# Fitting an antibody to a Coat F domain

How does a binder grip a helical surface where charged and amide side chains lie among patches of hydrocarbon? Burying a polar group costs it its water, so close packing has to be balanced against hydrogen bonds and charge pairing. Here the target is a Coat F domain-containing protein from Bacillaceae, and the binder is an antibody Fv.

Target sequence: MSDETKESLLIETVKTQHAILELLNSSLLETIKHQKSLPKDEQNQDLVHFSEQMRTVVARKPKLKNNYQKLNDQYGLSFND

Starting heavy and light chains: VH: EVQLQQSGAELVKPGASVKLSCTASGFTFTNGQMHWVKQRPEQGLEWIGRIWLDDGTTKYDPKFQGKATITADTSSNSAYLQLSSLTSEDTAVYYCSRPEEDSSLAYWGQGTLVTVSA VL: DIQMTQSPSSLSASLGGKVTITCKASQDVYGWLAWYQHKPGKGPRLLIHYADKLAPGIPSRFSGSGSGRDYSFSISNLEPEDIATYYCLQDFGSATFGGGTKLEIK

Co-folded model of the target and the binder:
Amino acid sequence: MSDETKESLLIETVKTQHAILELLNSSLLETIKHQKSLPKDEQNQDLVHFSEQMRTVVARKPKLKNNYQKLNDQYGLSFND
Amino acid sequence: EVQLQQSGAELVKPGASVKLSCTASGFTFTNGQMHWVKQRPEQGLEWIGRIWLDDGTTKYDPKFQGKATITADTSSNSAYLQLSSLTSEDTAVYYCSRPEEDSSLAYWGQGTLVTVSA
Amino acid sequence: DIQMTQSPSSLSASLGGKVTITCKASQDVYGWLAWYQHKPGKGPRLLIHYADKLAPGIPSRFSGSGSGRDYSFSISNLEPEDIATYYCLQDFGSATFGGGTKLEIK
Repeated sequence: MSDETKESLLIETVKTQHAILELLNSSLLETIKHQKSLPKDEQNQDLVHFSEQMRTVVARKPKLKNNYQKLNDQYGLSFND
Repeated sequence: EVQLQQSGAELVKPGASVKLSCTASGFTFTNGQMHWVKQRPEQGLEWIGRIWLDDGTTKYDPKFQGKATITADTSSNSAYLQLSSLTSEDTAVYYCSRPEEDSSLAYWGQGTLVTVSA
Repeated sequence: DIQMTQSPSSLSASLGGKVTITCKASQDVYGWLAWYQHKPGKGPRLLIHYADKLAPGIPSRFSGSGSGRDYSFSISNLEPEDIATYYCLQDFGSATFGGGTKLEIK
């Protein structure tokens, strides 16, 4: 397998993984919004709390952001297609 | 405490070159990124590019390819922006900026005014 | 390259009011979207990063939201110090500022 083919597979895999993480983050946000749209006595506060905690984990993708930028700049990998 | 101190204002003639500096304190100037941003009077902010401090790799916005050259000198804790073949379109305030640990640009210098006048 | 379309280009609002600014990216920026305040004679100030997280020391009357290509920023309980120009920034890969929004308070 050529180096260019390996690079393409890695880029597509990383892009797909990032898209999945963003989908999870958005789903957690919509879960919180839905709960907060309900009357207060009908809200599941444990679900809101859990969802807020999980968004913190997902949103801590700073390591991925820095790595994406470095791969783009230093190795010619592009994530902006 | 992170601080970015930029060099003083420049008045230059068209066709000349200018080199602006940005000296950092309060962080390790051996890794991470330094960015440069242009702000023209009555115009918006424009990202010029960045440099990786560990190996000197740069990335530029296409509009600044050939206009801007970003370098760094870790021994003096300084980054530089060189602008070549100056025109009136280069009259602007130029900021250096640095992200905080994988975040967006959090630390900013005070800006350096470059005025290109015949 | 990713284009950022910021709307509106200018706003007038009353003290104590609320304003909302939007940015639309030409492609998905995966929530790597920040909002800045810029006043003449000063460096830009980071308000929001990761689309919806307040930067340290920023009051909660500033907020952000959005995902994918579509992002919003709001200021509630407007104060005189909020007179400034506001910018979005995407930095997925390279970086691009929005065109800016001048806010005036009447």

All structures and outcomes come from computational prediction and have not been tested experimentally. Numbering runs sequentially along each chain. Binder residues are labelled heavy or light, and unlabelled residues belong to the target. Each design is compared with the parent sequence, meaning the best so far.

## Design 1

Should heavy p.Thr57Val with light p.Phe92Tyr be avoided? Not necessarily; predicted binding is about the same, and the parent stays. Heavy Val57 in CDR-H2 keeps threonine's packing against Asp73 and Gln74 and adds Lys70. In CDR-L3, light Tyr92 hydrogen-bonds to His18 and meets Asn80, but gives up phenylalanine's contacts with Tyr68 and Phe79.

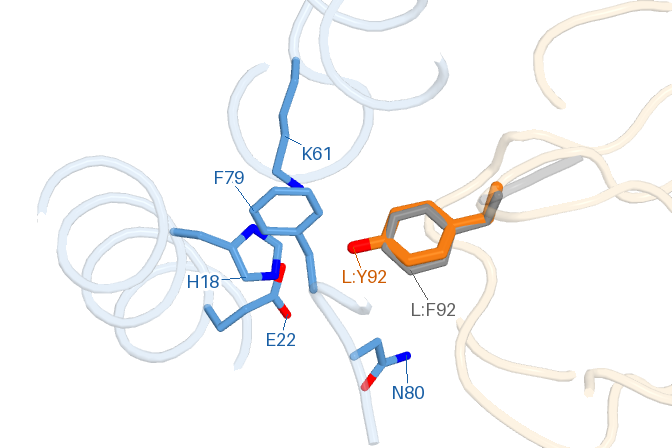
Light p.Phe92Tyr near target His18, Phe79 and Asn80, with the old binder overlaid on the new pose (old side chain gray, new orange, target blue). Throughout, dashed lines are the polar contacts of just the one model drawn; the text counts only contacts that most of the models share.

## Design 2

Does light p.Tyr30Lys with light p.Tyr50Met improve binding? No, the prediction is roughly neutral. Light Lys30 in CDR-L1 forms a salt bridge with Glu22, where tyrosine lay against both Glu22 and His18. Light Met50 in CDR-L2 packs against Pro62, which tyrosine only grazed. Elsewhere, light Asp52 loses its salt bridge to Arg55, so gains and losses may cancel.

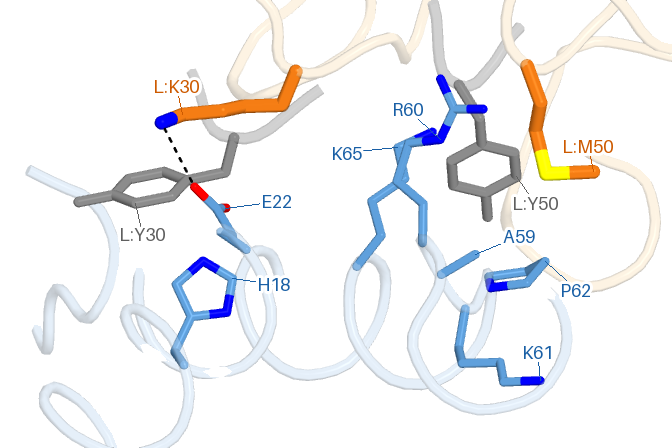
Light p.Tyr30Lys and p.Tyr50Met with target His18, Glu22 and Pro62.

## Design 3

Does heavy p.Lys59Glu with light p.Tyr50Phe bind better or worse than the parent sequence? Far worse, by prediction, and the complex cannot be placed reliably. Heavy Lys59 lies against Asp73, so glutamate there plausibly brings repulsion. Light position 50 also loses its hydroxyl, and the two effects cannot be separated.

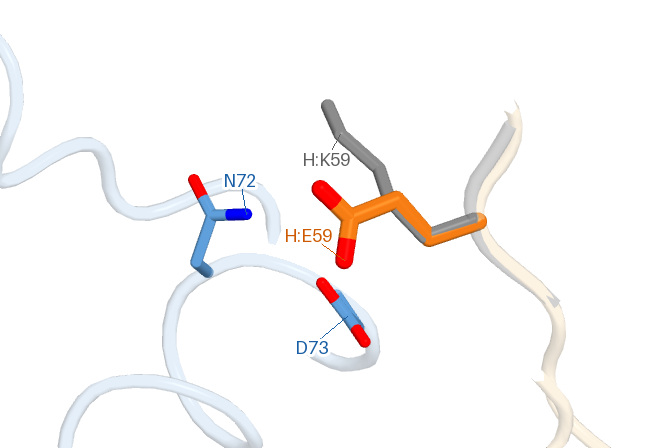
Heavy p.Lys59Glu overlaid on the parent's pose, beside target Asn72 and Asp73.

## Design 4

Does light p.Phe92Tyr with light p.Gly93Val retain, exceed or fall short of the parent's binding? It is predicted to retain it. This time light Tyr92 rests on Phe79 and hydrogen-bonds to its backbone, leaving His18 and Tyr68. Light Val93 packs against Asn72, which glycine hardly reached, without a net benefit for the pair.

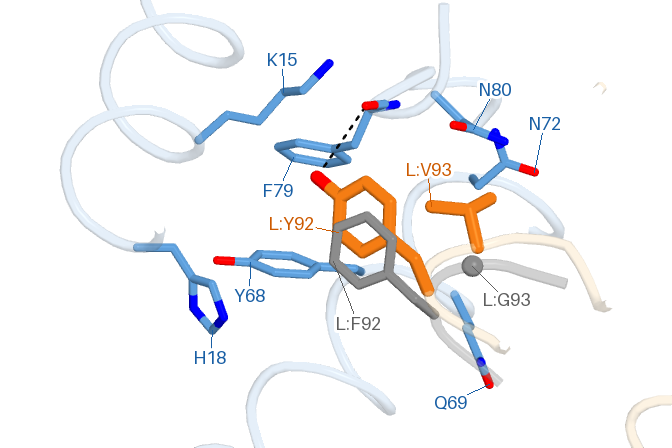
Light p.Phe92Tyr and p.Gly93Val near target Tyr68, Asn72 and Phe79.

## Design 5

With heavy p.Asp102Tyr and light p.Phe92Asn, does the binder hold on any differently? Yes, its predicted hold weakens, and no dependable pose emerges. Heavy Asp102 in CDR-H3 sits against Pro62 and Asn66, where a ring may be too bulky. Light Asn92 also lacks the aromatic face that met His18, Tyr68 and Phe79.

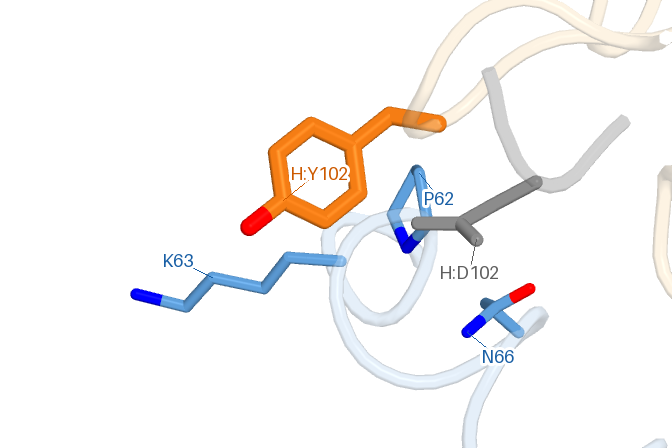
Heavy p.Asp102Tyr near target Pro62, Lys63 and Asn66.

## Design 6

Should heavy p.Thr57Leu with light p.Trp32Tyr be avoided? Not necessarily; computed binding is similar, although the antibody docks differently. Heavy Leu57 meets Ile32 instead of Asp73 and Gln74, while light Tyr32 meets Val57 and Arg60 instead of Lys65 and Tyr68. The tie therefore says little about how either fits the original site.

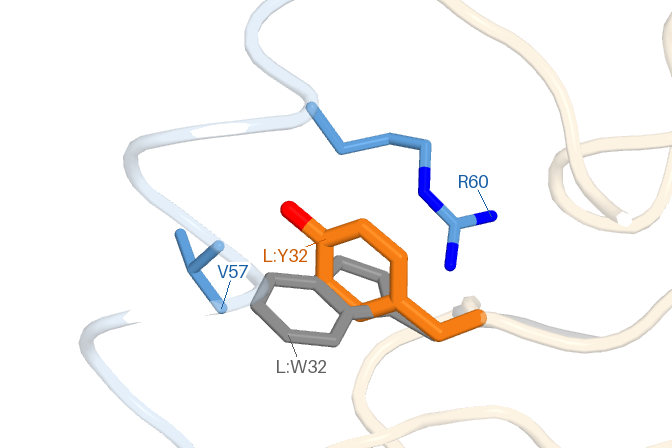
Light p.Trp32Tyr by target Val57 and Arg60, with the old binder overlaid on the new pose.

## Design 7

Does light p.Gly31Phe with light p.Gly93Leu improve binding? Yes, predicted binding improves, and this becomes the parent sequence. Light Phe31 covers Asn25 and Leu29, where glycine had no lasting contact. Light Leu93 reaches Tyr68, Asn72 and Phe79, and heavy Lys59 gains a hydrogen bond to Asn72. Burying previously unused surface probably helps, though neither substitution is tested alone.

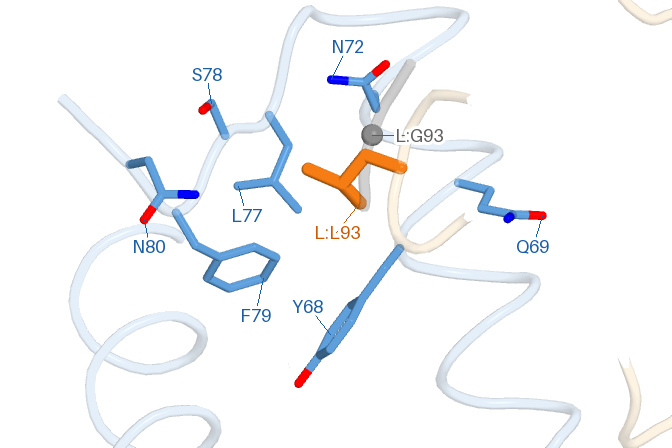
Light p.Gly93Leu among target Tyr68, Asn72 and Phe79.

## Design 8

Is light p.Gln27Phe with light p.Asp91Met better or worse than the parent sequence? Predicted binding is much worse, with no trustworthy pose. In the parent, light Gln27 hydrogen-bonds to Asn80 and light Asp91 forms a salt bridge with Lys65. Neither nonpolar replacement can make those interactions, and either loss could matter.

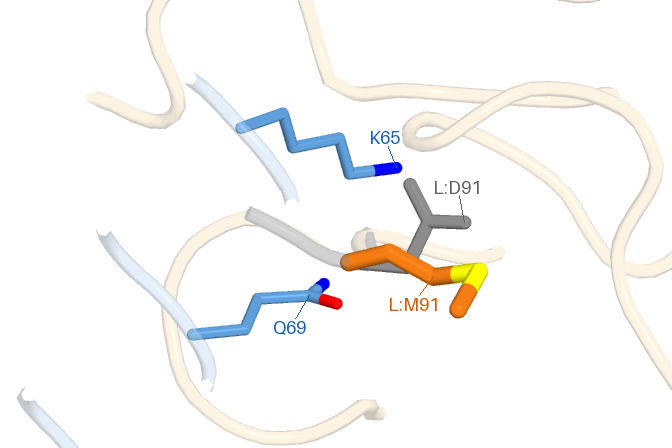
Light p.Asp91Met overlaid on the parent's pose, beside target Lys65 and Gln69.

## Design 9

Does heavy p.Ser103Asn with light p.Phe92Tyr match, exceed or fall short of the parent? Its predicted binding exceeds the parent's, so both substitutions carry forward. Light Tyr92 trades packing on Tyr68 and Phe79 for a hydrogen bond to His18 and contact with Asn80. Heavy Asn103, like serine, only brushes Lys65. Earlier designs with this tyrosine were neutral, so the contacts leave the gain unexplained.

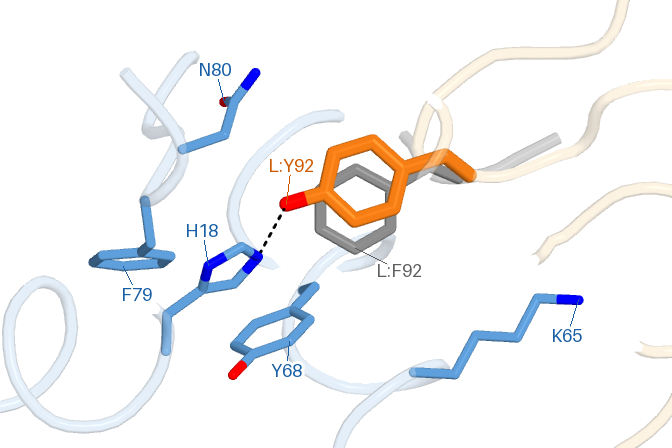
Light p.Phe92Tyr near target His18, Tyr68 and Asn80.

## Design 10

Do light p.Trp32Tyr and light p.Asp91Tyr change the binder's hold? Yes, the modelled hold is weaker. Light Tyr32 keeps tryptophan's contact with Lys65 and adds a hydrogen bond to the Ala59 backbone. Light Tyr91 preserves a backbone hydrogen bond to Gln69 but loses the Lys65 salt bridge. Together with design 8, this suggests that the negative charge matters.

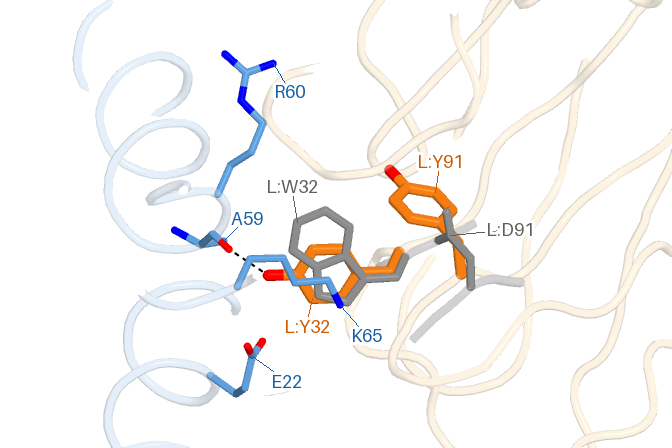
Light p.Trp32Tyr and p.Asp91Tyr near target Ala59, Arg60 and Lys65.

## Design 11

Should light p.Tyr50Leu with light p.Tyr92Ser be avoided? Yes, predicted binding drops. In this parent, light Tyr50 hydrogen-bonds to Asn25 and lies against Ala59, whereas leucine only packs against Arg60. Light Ser92 loses the His18 hydrogen bond and scarcely reaches Gln69 or Asn80. Both tyrosines seem useful for placing a hydroxyl far from the backbone.

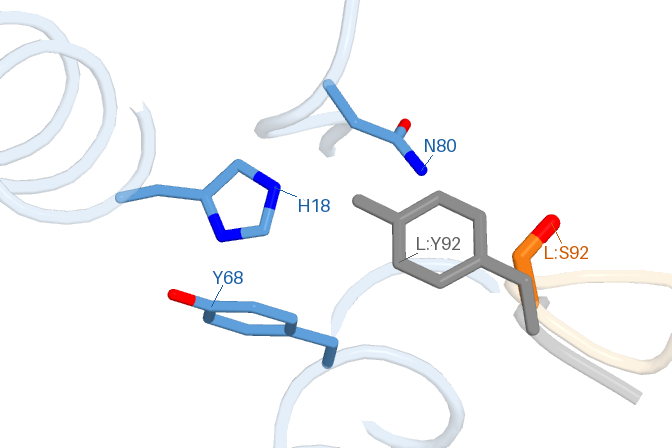
Light p.Tyr92Ser with target His18, Tyr68 and Asn80.

## Design 12

Does heavy p.Arg50Tyr with heavy p.Asn103Tyr improve binding? No, predicted binding falls sharply and the pose is uncertain. Heavy Arg50 in CDR-H2 lies along Gln69 and pairs with Asp73, a salt bridge tyrosine cannot form. That is a likely cause, though the added bulk of heavy Tyr103 near Lys65 may contribute.

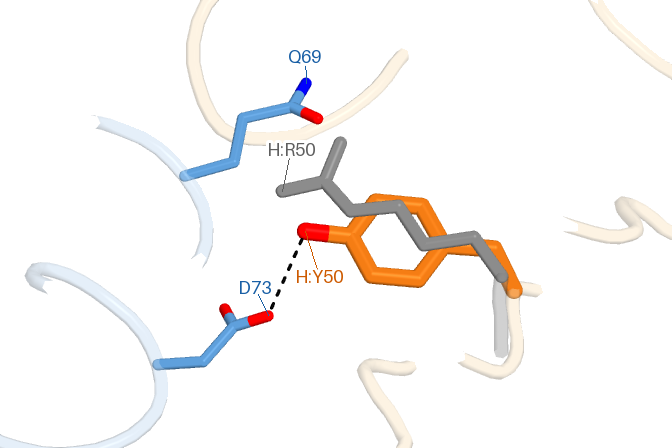
Heavy p.Arg50Tyr beside target Gln69 and Asp73.

## Design 13

Does light p.Asp52Glu with light p.Lys53Ile bind better or worse than the parent sequence? Far better, by prediction, and it becomes the new parent. Light Glu52 keeps the Arg55 salt bridge. Light Ile53 removes a positive charge near that same arginine while making little contact itself. Light Trp32 and light Tyr50 now pack against Arg60, the tyrosine also hydrogen-bonding to its backbone. Relieved repulsion may let CDR-L2 settle closer, although the longer glutamate could also help.

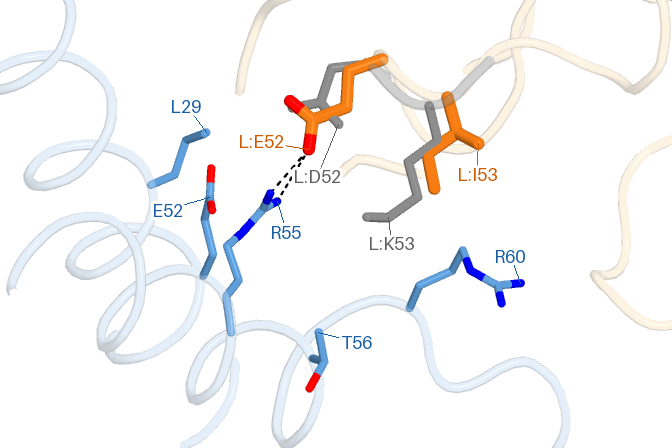
Light p.Asp52Glu and p.Lys53Ile near target Arg55 and Arg60.

## Design 14

Does heavy p.Thr57Val with heavy p.Asp102Gly retain, exceed or fall short of the parent's binding? It is expected to retain it, and the parent stays. Heavy Val57 again adds Lys70 to its contacts, while heavy Gly102, like the aspartate, hardly engages the target. Heavy Gln33 loses its hydrogen bond to Asn66 at no evident net cost.

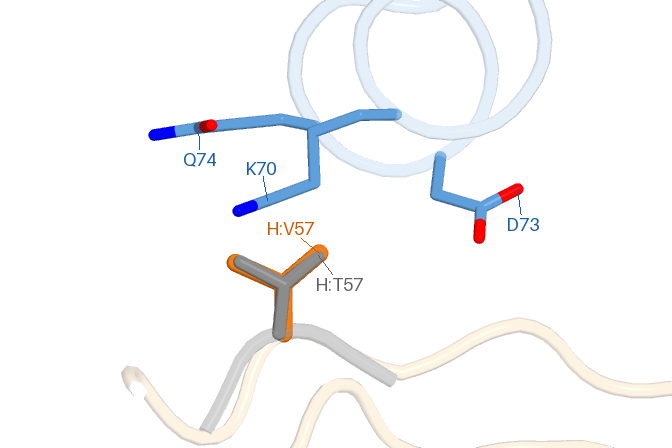
Heavy p.Thr57Val against target Lys70, Asp73 and Gln74.

## Design 15

With light p.Tyr50Leu and light p.Leu93Arg, does the binder hold on differently? Yes, its predicted hold is far weaker, and the pose shifts. Light Leu50 loses tyrosine's hydrogen bonds to Asn25 and the Arg60 backbone. Light Arg93 still meets Tyr68 but leaves Asn72, and its charge may suit this aromatic neighborhood poorly.

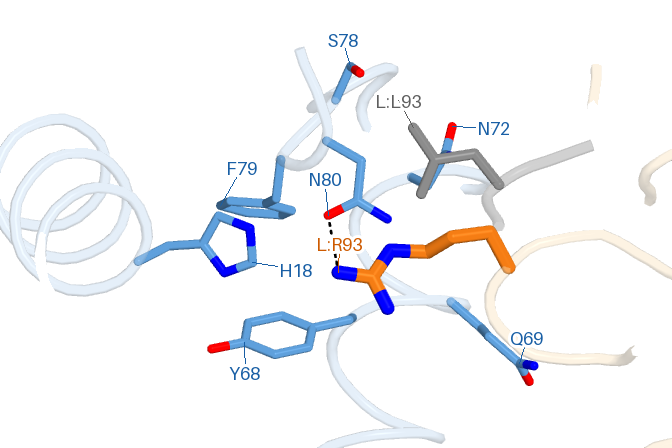
Light p.Leu93Arg near target Tyr68, Gln69 and Asn72.

## Design 16

Should heavy p.Asp102Gln with light p.Leu93Phe be avoided? Yes, predicted binding drops steeply. Heavy Gln102 packs against Pro62, which aspartate only skimmed. Light Phe93 adds Ser78 and Phe79 to leucine's contacts, while light Trp32 loses Lys61. The contacts do not readily explain so large a fall, and more touching need not mean a better fit.

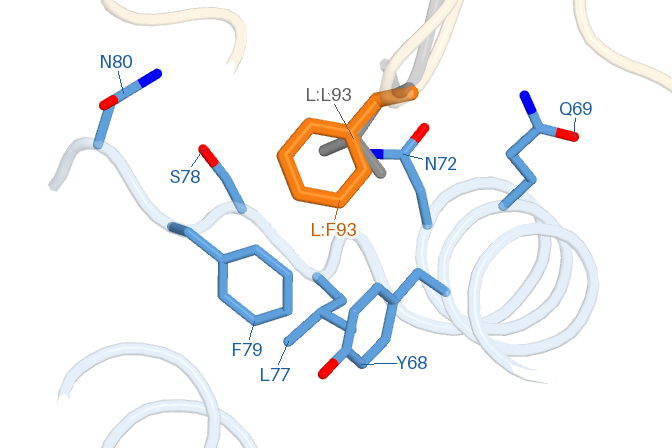
Light p.Leu93Phe among target Tyr68, Asn72, Ser78 and Phe79.

## What the target wants

The best overall is design 13, whose confidently modelled interface is predicted to bind far better than the start. It carries heavy p.Ser103Asn and light p.Gly31Phe, p.Asp52Glu, p.Lys53Ile, p.Phe92Tyr and p.Gly93Leu.

Final sequence: VH: EVQLQQSGAELVKPGASVKLSCTASGFTFTNGQMHWVKQRPEQGLEWIGRIWLDDGTTKYDPKFQGKATITADTSSNSAYLQLSSLTSEDTAVYYCSRPEEDNSLAYWGQGTLVTVSA VL: DIQMTQSPSSLSASLGGKVTITCKASQDVYFWLAWYQHKPGKGPRLLIHYAEILAPGIPSRFSGSGSGRDYSFSISNLEPEDIATYYCLQDYLSATFGGGTKLEIK

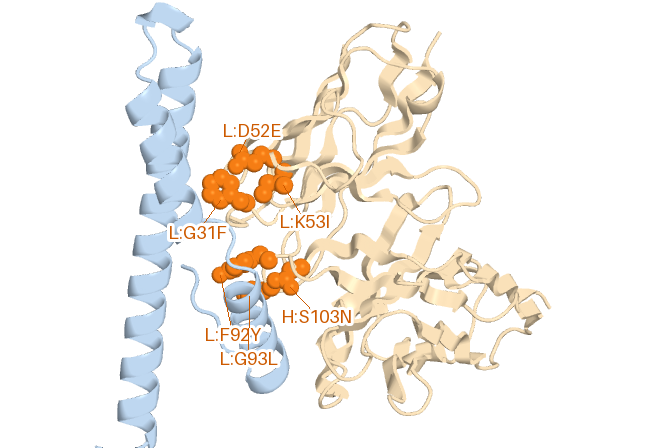
The final complex, with the target pale blue, the binder pale orange and substituted side chains as orange spheres.

The predictions favor matched charges: heavy Arg50 and heavy Lys59 by Asp73, light Asp91 by Lys65, and an acid at light 52 by Arg55, with light 53 uncharged. Heavy Trp52 lies across Asn66, Gln69, Lys70 and Asp73, while heavy Asp54 and heavy Asp55 pair with Lys70, though these three positions are never varied.

They also favor nonpolar packing from light Phe31 on Leu29 and light Leu93 on Tyr68, with tyrosines at light 50 and 92 reaching Asn25 and His18. Heavy 57 tolerates valine, and heavy 102 tolerates glycine.

Because substitutions come in pairs, the cautions are inferences. The predictions argue against breaking the Lys65 or Asp73 salt bridges, enlarging heavy 102, placing small polar residues at light 92, or putting arginine or phenylalanine at light 93.